Designing a minibinder against a bacterial COQ10 START domain protein

The target is a bacterial coenzyme Q-binding protein COQ10 START domain-containing protein.

Target sequence: MRSIERSAIVPYSAVAMYELVADIERYPDFLPWCEAACIVSRLDDKVIAGLTIGLGALRTTFTTSNKLAGPQAMIMSLVDGPFRFLEGRWRFDALGNSGCKVLLDMEFEFSSTAQDLLFGRAYELACNDLIGAFTLRARTLYDDRQPY

Starting minibinder: MSRRPSSRERRRERAVLERAIREYRREVREAARRGEPVDFAFIIDEPSPRLSDEGEMELLEVILEERRRLAQ

Predicted starting complex, target first:
């Protein structure tokens, strides 16, 4: 089993960061390893999403269930894919009126040893980079609106 | 037990914050000088001691100051 625990302090509100993370269909626009994202269904506080990722010579598709608890949290669980287990938890803790602490916890285990050899480290590195990718995207979306 | 930080714990947090702020400012200003996209996030390394609420607010204030400086 692999696990990631990362956090960052950012000059964007918890609402802004939550909305960015919850907008799953935009992931291919700024996550270079994410080739496609689609919404399978939306019902109440749950979003089923399909993701296609490319990591080196490997390309894989998986489906997640995403429980929306905005603006405080989003919890991702595996529906279908090359994992025995995949779970992710985003939290957005407000800091004053203009900032927040973003936290990401992820745990996963590939279905087979062969998949782990081919894909495990690359996926772990991609997950470790997630907060940085989202914070850079946030700068593009939010700082351009109010340049100082 | 950890309801109130000791004097030693406060000094340790202070040292961690000062080092992190210096490194953050260096990285931000270097990226701006190179014309690279500036990441205003402060990434917290794992495993790291949990910062106090005051420490986290201090980091945010530094981030906001650097962003204002670069927006000039």
């Amino acid at each position: 089993m692999r696990s990631i625990e990362r956090s960052a302090i950012v000059p964007y509100s918890a609402v802004a960061m939550y909305e960015l993370v919850a907008d799953i269909e935009r992931y291919p626009d700024f996550l270079p390893w994410c080739e496609a994202a689609c919404i399978v269904s939306r019902l109440d506080d749950k979003v089923i999403a399909g993701l296609t990722i490319g990591l080196g010579a490997l390309r894989t598709t998986f489906t997640t269930s995403n429980k929306l608890a905005g603006p405080q949290a989003m919890i991702m669980s595996l529906v279908d894919g090359p994992f025995r287990f995949l779970e992710g938890r985003w939290r957005f803790d407000a800091l004053g009126n203009s900032g927040c602490k973003v936290l990401l916890d992820m745990e996963f285990e590939f279905s087979s040893t062969a998949q782990d050899l081919l894909f495990g480290r690359a996926y772990e590195l991609a997950c470790n980079d997630l907060i940085g990718a989202f914070t850079l995207r946030a700068r593009t979306l939010y700082d351009d609106r109010q340049p100082y | 037990m950890s309801r109130r930080p000791s004097s030693r714990e406060r000094r340790r947090e202070r040292a961690v914050l000062e080092r992190a702020i210096r490194e953050y400012r260096r990285e931000v200003r270097e990226a701006a000088r190179r014309g690279e996209p500036v990441d205003f996030a402060f990434i917290i390394d794992e495993p790291s001691p949990r910062l106090s609420d005051e420490g986290e607010m201090e980091l945010l204030e530094v981030i906001l100051e650097e962003r204002r400086r670069l927006a000039q």

All structures here are computed, and every effect on binding is a prediction drawn from the modelled interface, not a measurement.

1. The first variant, p.Leu60Phe, is predicted to be neutral, so the starting design remains the baseline. Leu60, in the binder's second helix, rests against the target's Pro11, Leu95 and Gly99. Phenylalanine keeps these partners and also reaches Ile9 and Ser98, but the binder's Glu56 and Leu64 each give up some packing. The patch seems to accept a larger hydrophobic group without rewarding it.

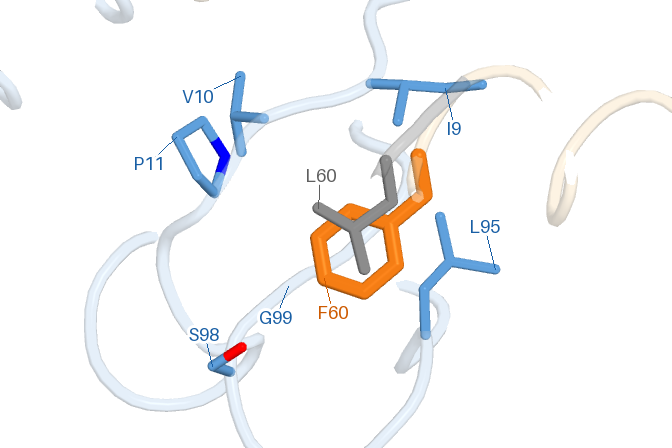
Close-up of p.Leu60Phe among the target's Ile9, Pro11, Leu95 and Gly99, with the old side chain in gray, the new one in orange and target residues in blue. Dashes in these pictures mark polar contacts in a single prediction; the description keeps to bonds found in a majority of the models.

2. At the same position, p.Leu60Lys is predicted to be deleterious. Lysine lies along the target's Ile9, Leu95 and Gly99 and hydrogen bonds to the Leu95 backbone, but it leaves Pro11. The binder's Asp39 also loses its hydrogen bond to target Thr135. A charged group probably fits this largely nonpolar patch less well than leucine or phenylalanine.

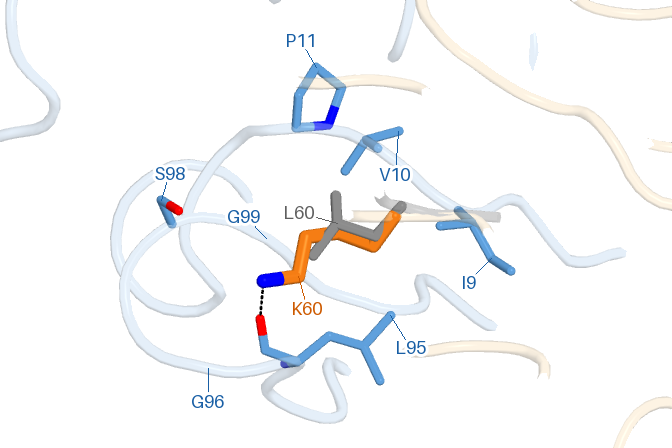
The p.Leu60Lys substitution with target residues Ile9, Pro11, Leu95 and Gly99.

3. The substitution p.Phe42Tyr is predicted to be beneficial and becomes the baseline. Residue 42 sits in the binder's long loop and makes a backbone-to-backbone hydrogen bond with Ile9, on a target strand. That bond persists, and the neighbouring binder residue Ile43 now touches target Ile131. The added hydroxyl has no evident target partner, so the contacts do not fully explain the gain.

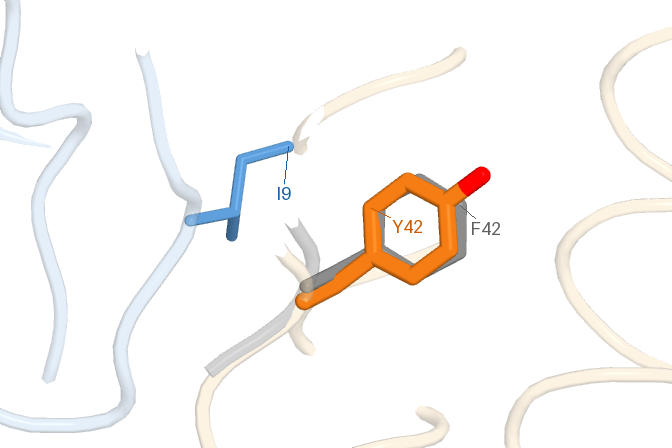
The p.Phe42Tyr substitution beside the target's Ile9.

4. Together, p.Phe40Leu + p.Leu59Ile are predicted to be beneficial, and both are carried forward. In the binder's loop, Leu40 keeps phenylalanine's contact with target Pro11 and adds one with Arg139, on a target helix. In the binder's second helix, Ile59 meets target Ile9 as leucine did. The binder's Tyr42 now also packs against Ile9, while its Ile43 and Arg67 lose their packing on Ile131 and Pro11, respectively. The nonpolar side chains may fit together better, but neither substitution can be credited alone.

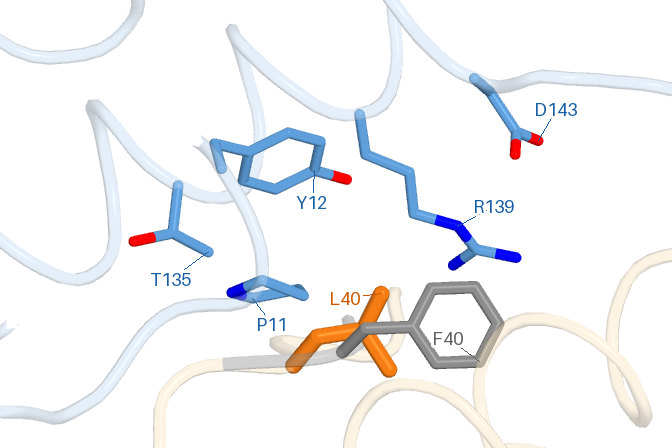
The p.Phe40Leu substitution with the target's Pro11, Tyr12, Thr135 and Arg139.

5. For p.Tyr42Leu + p.Leu60Phe, the predicted effect is strongly deleterious. Leu42 retains the backbone bond to target Ile9 but not the side-chain packing. Phe60 also loses Ile9, which Leu60 touches in this baseline, while gaining target Ser98. A new salt bridge from binder Asp45 to target Arg6 does not compensate. Since Phe60 is tolerated in variant 1, suspicion falls on losing the aromatic ring at 42, although the background differs.

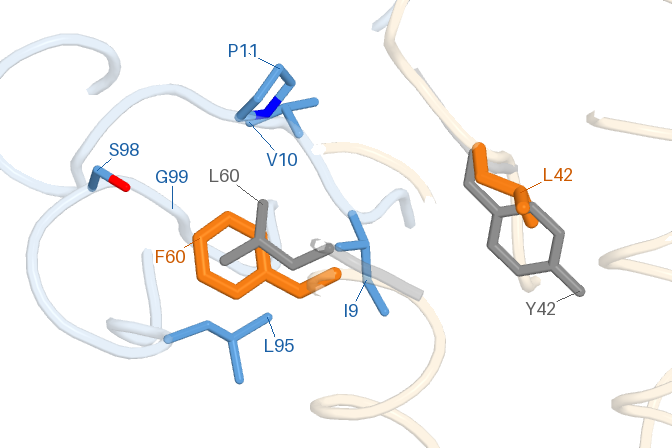
The p.Tyr42Leu and p.Leu60Phe substitutions near target residues Ile9, Pro11, Leu95 and Ser98.

6. The pair p.Leu40Thr + p.Arg67Phe is predicted to be strongly deleterious. Thr40 still touches the target's Pro11 and Arg139 and adds a hydrogen bond to Tyr12. Arg67, late in the binder's second helix, has a salt bridge with target Asp143 and a hydrogen bond to the Pro11 backbone. Phenylalanine can make neither and simply leans on Asp143. A nonpolar ring against a carboxylate is a plausible cost, as is the smaller side chain at 40.

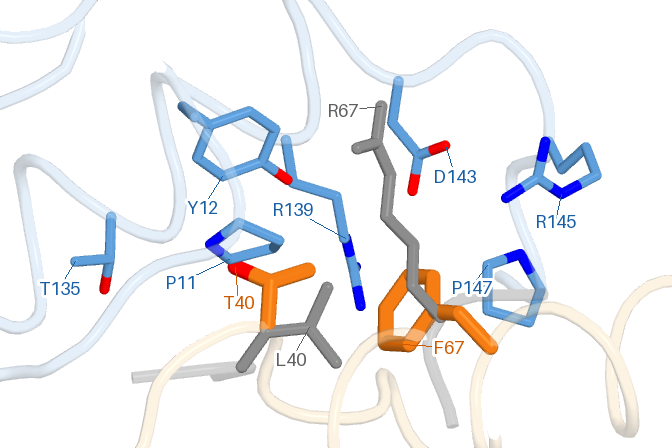
The p.Leu40Thr and p.Arg67Phe substitutions with the target's Pro11, Tyr12, Arg139 and Asp143.

7. With p.Leu40Ala + p.Glu56Gln, the prediction is strongly deleterious. Alanine only grazes the target's Pro11, Tyr12 and Arg139. In the binder's second helix, Gln56 stays against target Ile9 and Leu95 but lacks glutamate's charge, and the salt bridge to Lys101 disappears. The binder's Tyr42 and Ile44 also lose packing along the target strand. Lost bulk, lost charge pairing or both could be responsible.

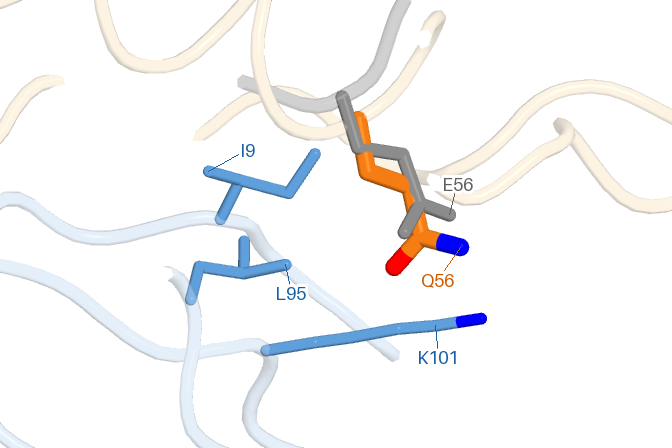
The p.Glu56Gln substitution beside the target's Ile9, Leu95 and Lys101.

8. On its own, p.Val38Gln is predicted to be deleterious. This binder loop residue hydrogen bonds to target Arg139 through its backbone, and glutamine preserves that bond. Nearby, binder Asp39 gains contact with target Thr135, while binder Leu40 slips off target Pro11. Compact, branched valine may help position the loop, an indirect role that its own contacts would not reveal.

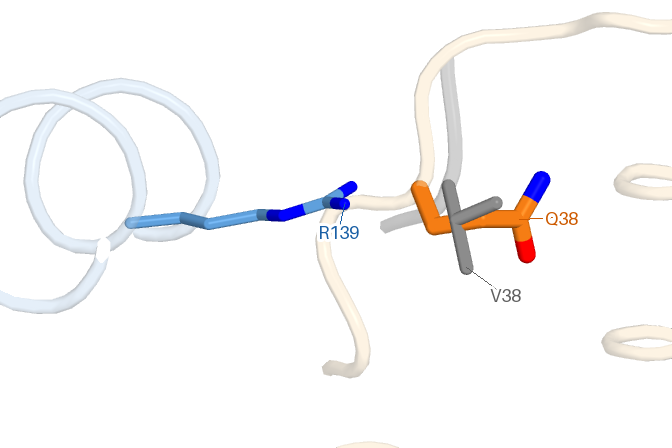
The p.Val38Gln substitution next to target Arg139.

9. The variant p.Leu40Ser + p.Ile43Val is predicted to be strongly deleterious. Ser40 reaches target Pro11 but no longer Arg139, and binder Tyr42 loses its packing on target Ile9. Val43, like isoleucine, just brushes the target's Arg6, Ser7 and Ala8. Position 40 is the likelier cause: threonine, alanine and serine there all accompany large losses, though always alongside another substitution.

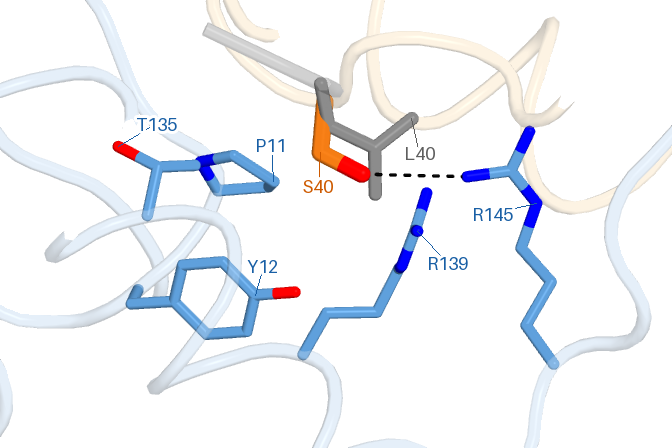
The p.Leu40Ser substitution with target residues Pro11, Tyr12 and Arg139.

10. Combining p.Glu56Arg + p.Leu64Ala is predicted to be deleterious. Arg56 keeps the packing on target Ile9 and Leu95, but puts a positive charge beside Lys101 where there was a salt bridge. Further along the same binder helix, Ala64 hardly reaches target Pro11, which leucine covered. The binder's Arg67 and Leu70 pick up contacts with the target's Pro11 and Arg139, respectively, yet these apparently do not offset the charge reversal and the shorter side chain.

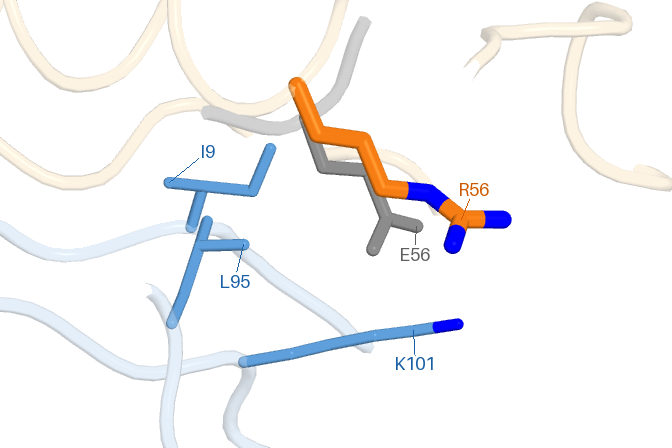
The p.Glu56Arg substitution facing the target's Ile9, Leu95 and Lys101.

11. The predicted effect of p.Ala15Arg + p.Ile44Met is neutral, leaving the baseline unchanged. Position 15, in the binder's first helix, has no consistent contact with the target as either residue. In the loop, Met44 reproduces isoleucine's backbone bond to target Ser7 and its packing on Ser7, Ala8, Ile9 and Lys101. One hydrophobic side chain seems to stand in for the other.

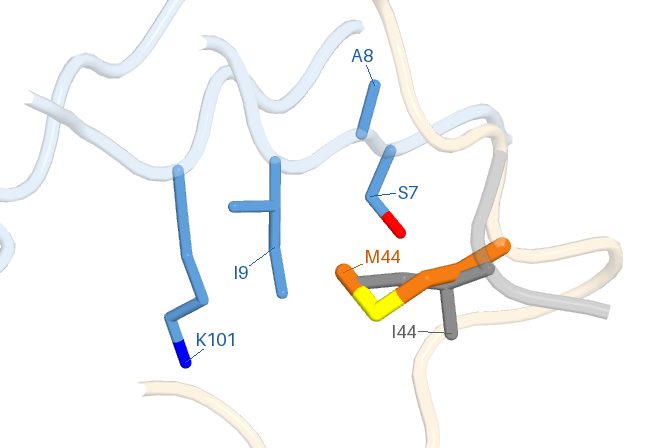
The p.Ile44Met substitution along target residues Ser7, Ala8, Ile9 and Lys101.

12. The substitutions p.Val38Tyr + p.Arg67Lys are predicted to be deleterious. Tyr38 keeps the backbone bond to target Arg139 and adds packing against it. Lys67 keeps the salt bridge with target Asp143 and touches Pro11 and Tyr12, but drops the hydrogen bond to the Pro11 backbone. That loss may matter, or replacing Val38 may disturb the loop, as suggested by variant 8.

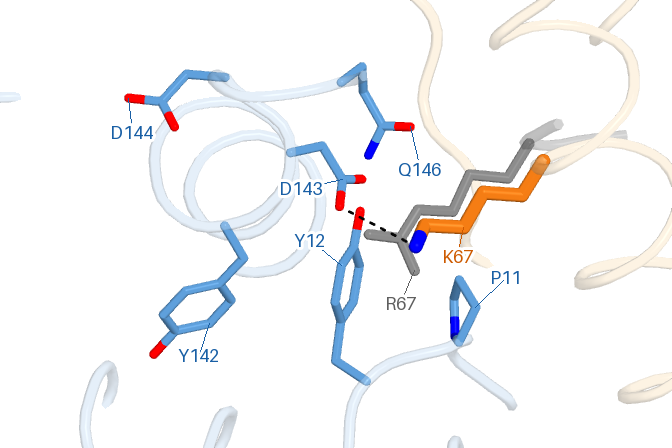
The p.Arg67Lys substitution with the target's Pro11, Tyr12 and Asp143.

13. For p.Ile43Glu + p.Ile59Arg, the prediction is strongly deleterious. Glu43 forms a salt bridge with target Arg6, which isoleucine scarcely touched. Arg59 still contacts target Ile9, but brings a charge to a hydrophobic spot, and binder Glu56 loses its packing on target Lys101. The charge at 59 is a reasonable suspect, though the pair cannot be separated. As in variant 5, a salt bridge to Arg6 does not rescue the design.

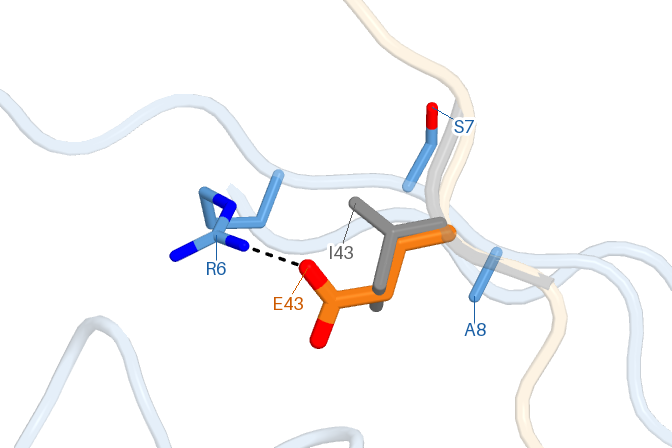
The p.Ile43Glu substitution beside the target's Arg6, Ser7 and Ala8.

14. The pair p.Ile43Lys + p.Ile44Arg is predicted to be neutral and is not kept. Lys43 makes only glancing contact with the target. Arg44 gives up isoleucine's packing and sits near the like charge of target Lys101, but its backbone bond to Ser7 survives. Meanwhile, binder Asp45 pairs with target Arg6, and binder Asp39 touches target Thr135. These gains may balance the losses, or the backbone may matter more than the side chain at 44.

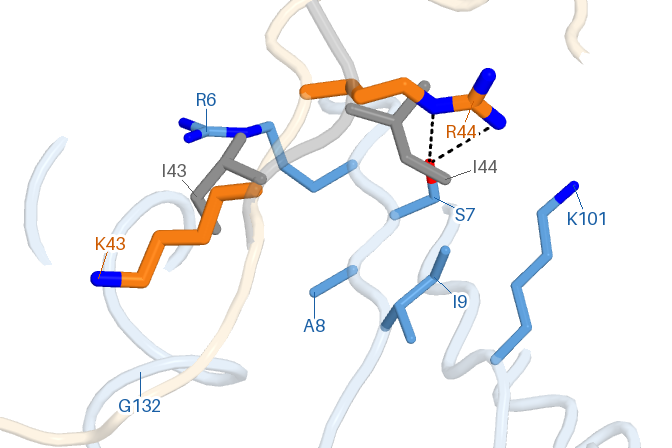
The p.Ile43Lys and p.Ile44Arg substitutions with target residues Arg6, Ser7, Ile9 and Lys101.

15. Together, p.Asp39Asn + p.Arg67Gln are predicted to be beneficial and form the new baseline. In the binder's loop, Asn39 keeps aspartate's contact with target Leu136, and adds packing on Gly132 and a hydrogen bond to its backbone. An amide can donate such a bond, whereas a charged carboxylate cannot. Gln67 trades arginine's salt bridge and its bond to the Pro11 backbone for a hydrogen bond to target Asp143 and packing on both residues. Either amide, or both, could account for the gain.

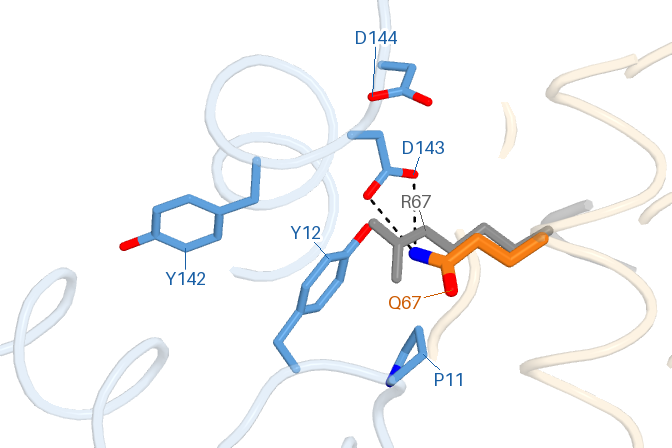
The p.Arg67Gln substitution with the target's Pro11, Tyr12 and Asp143.

16. The variant p.Glu46Pro + p.Ile59Met is predicted to be neutral, so the baseline stands. Neither residue at binder loop position 46 engages the target steadily. Met59 takes over isoleucine's contact with target Ile9, consistent with a site that accepts several hydrophobic shapes. Binder Tyr42 stops packing on Ile9, so losing that contact is not necessarily costly.

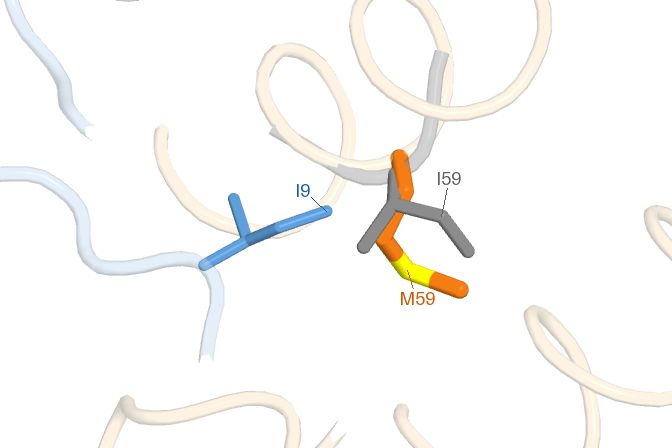
The p.Ile59Met substitution against target Ile9.

17. The charge reversal p.Glu27Arg is predicted to be neutral and is not carried forward. Position 27 lies in the binder's first helix, and neither side chain makes lasting contact with the target, which probably explains the indifference.

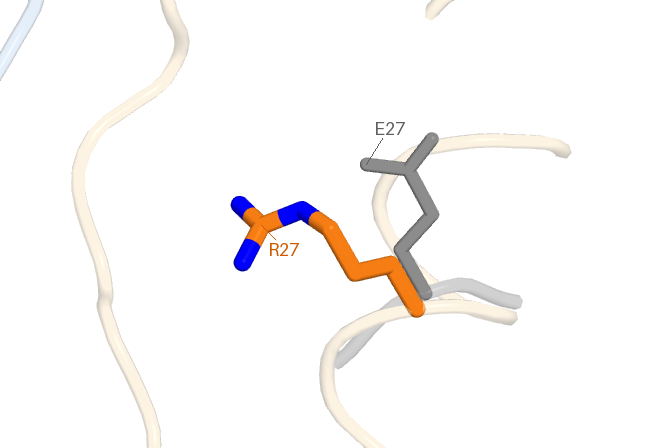
The p.Glu27Arg substitution, with no target residue close enough to be drawn.

18. For p.Leu64Gln, the predicted effect is neutral, and leucine stays. Binder Leu64 lies against the target's Pro11 and Ser98, while glutamine replaces that packing with a hydrogen bond to Ser98. At this partly polar spot, the two kinds of contact appear to be an even trade.

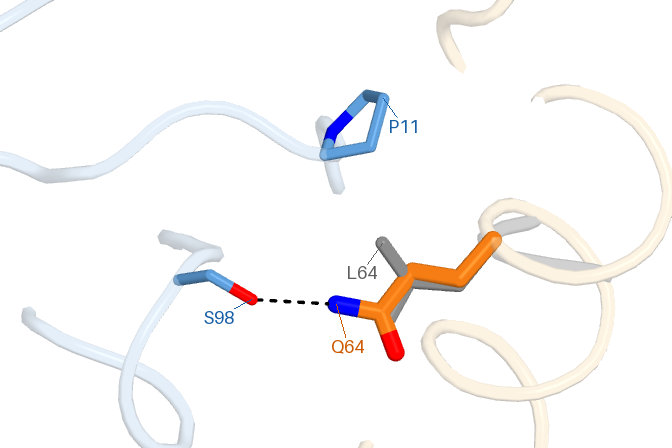
The p.Leu64Gln substitution beside the target's Pro11 and Ser98.

The best design overall is variant 15, carrying p.Asp39Asn + p.Phe40Leu + p.Phe42Tyr + p.Leu59Ile + p.Arg67Gln. It is predicted to be a large improvement on the starting design, and its interface is modelled with confidence.

Final sequence: MSRRPSSRERRRERAVLERAIREYRREVREAARRGEPVNLAYIIDEPSPRLSDEGEMEILEVILEEQRRLAQ

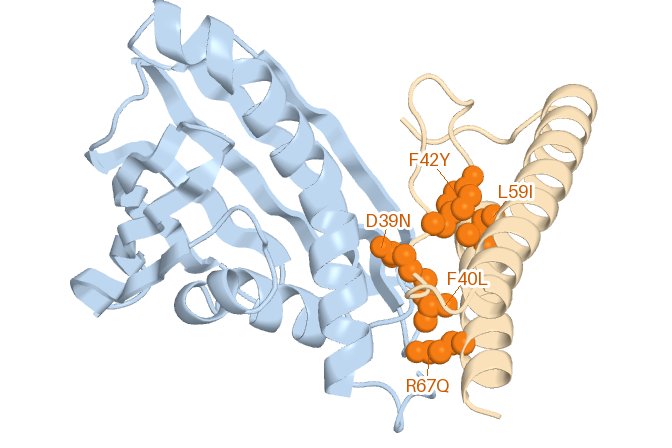
The final complex, with the target in pale blue, the binder in pale orange and the side chains that differ from the start as orange spheres.

What does this target want from a binder? The predictions favor a loop that follows the target's strand, with backbone hydrogen bonds from binder residues 42 and 44 to Ile9 and Ser7. Within that loop, they favor tyrosine at 42, valine at 38 and a substantial hydrophobic side chain at 40, where leucine spans the target's Pro11 and Arg139. Side chains at 43 and 44 appear more flexible in identity.

On the binder's second helix, the predictions favor hydrophobic residues at 59 and 60 over the target's patch of Ile9, Pro11 and Leu95, which the untested Met57 and Ile63 also help cover. Glutamate at 56 complements target Lys101, and position 64 accepts leucine or glutamine. Asparagine at 39 and glutamine at 67 are favored as a pair, hydrogen bonding to the target's Gly132 backbone and Asp143, respectively.

The predictions argue against lysine at 60 and glutamine at 38. With less certainty, because these substitutions come in pairs, they also argue against small residues at 40, leucine at 42, losing the negative charge at 56, arginine at 59 and phenylalanine at 67. Extra contacts alone are a poor guide, since several variants gain a hydrogen bond or salt bridge and are still predicted to be deleterious.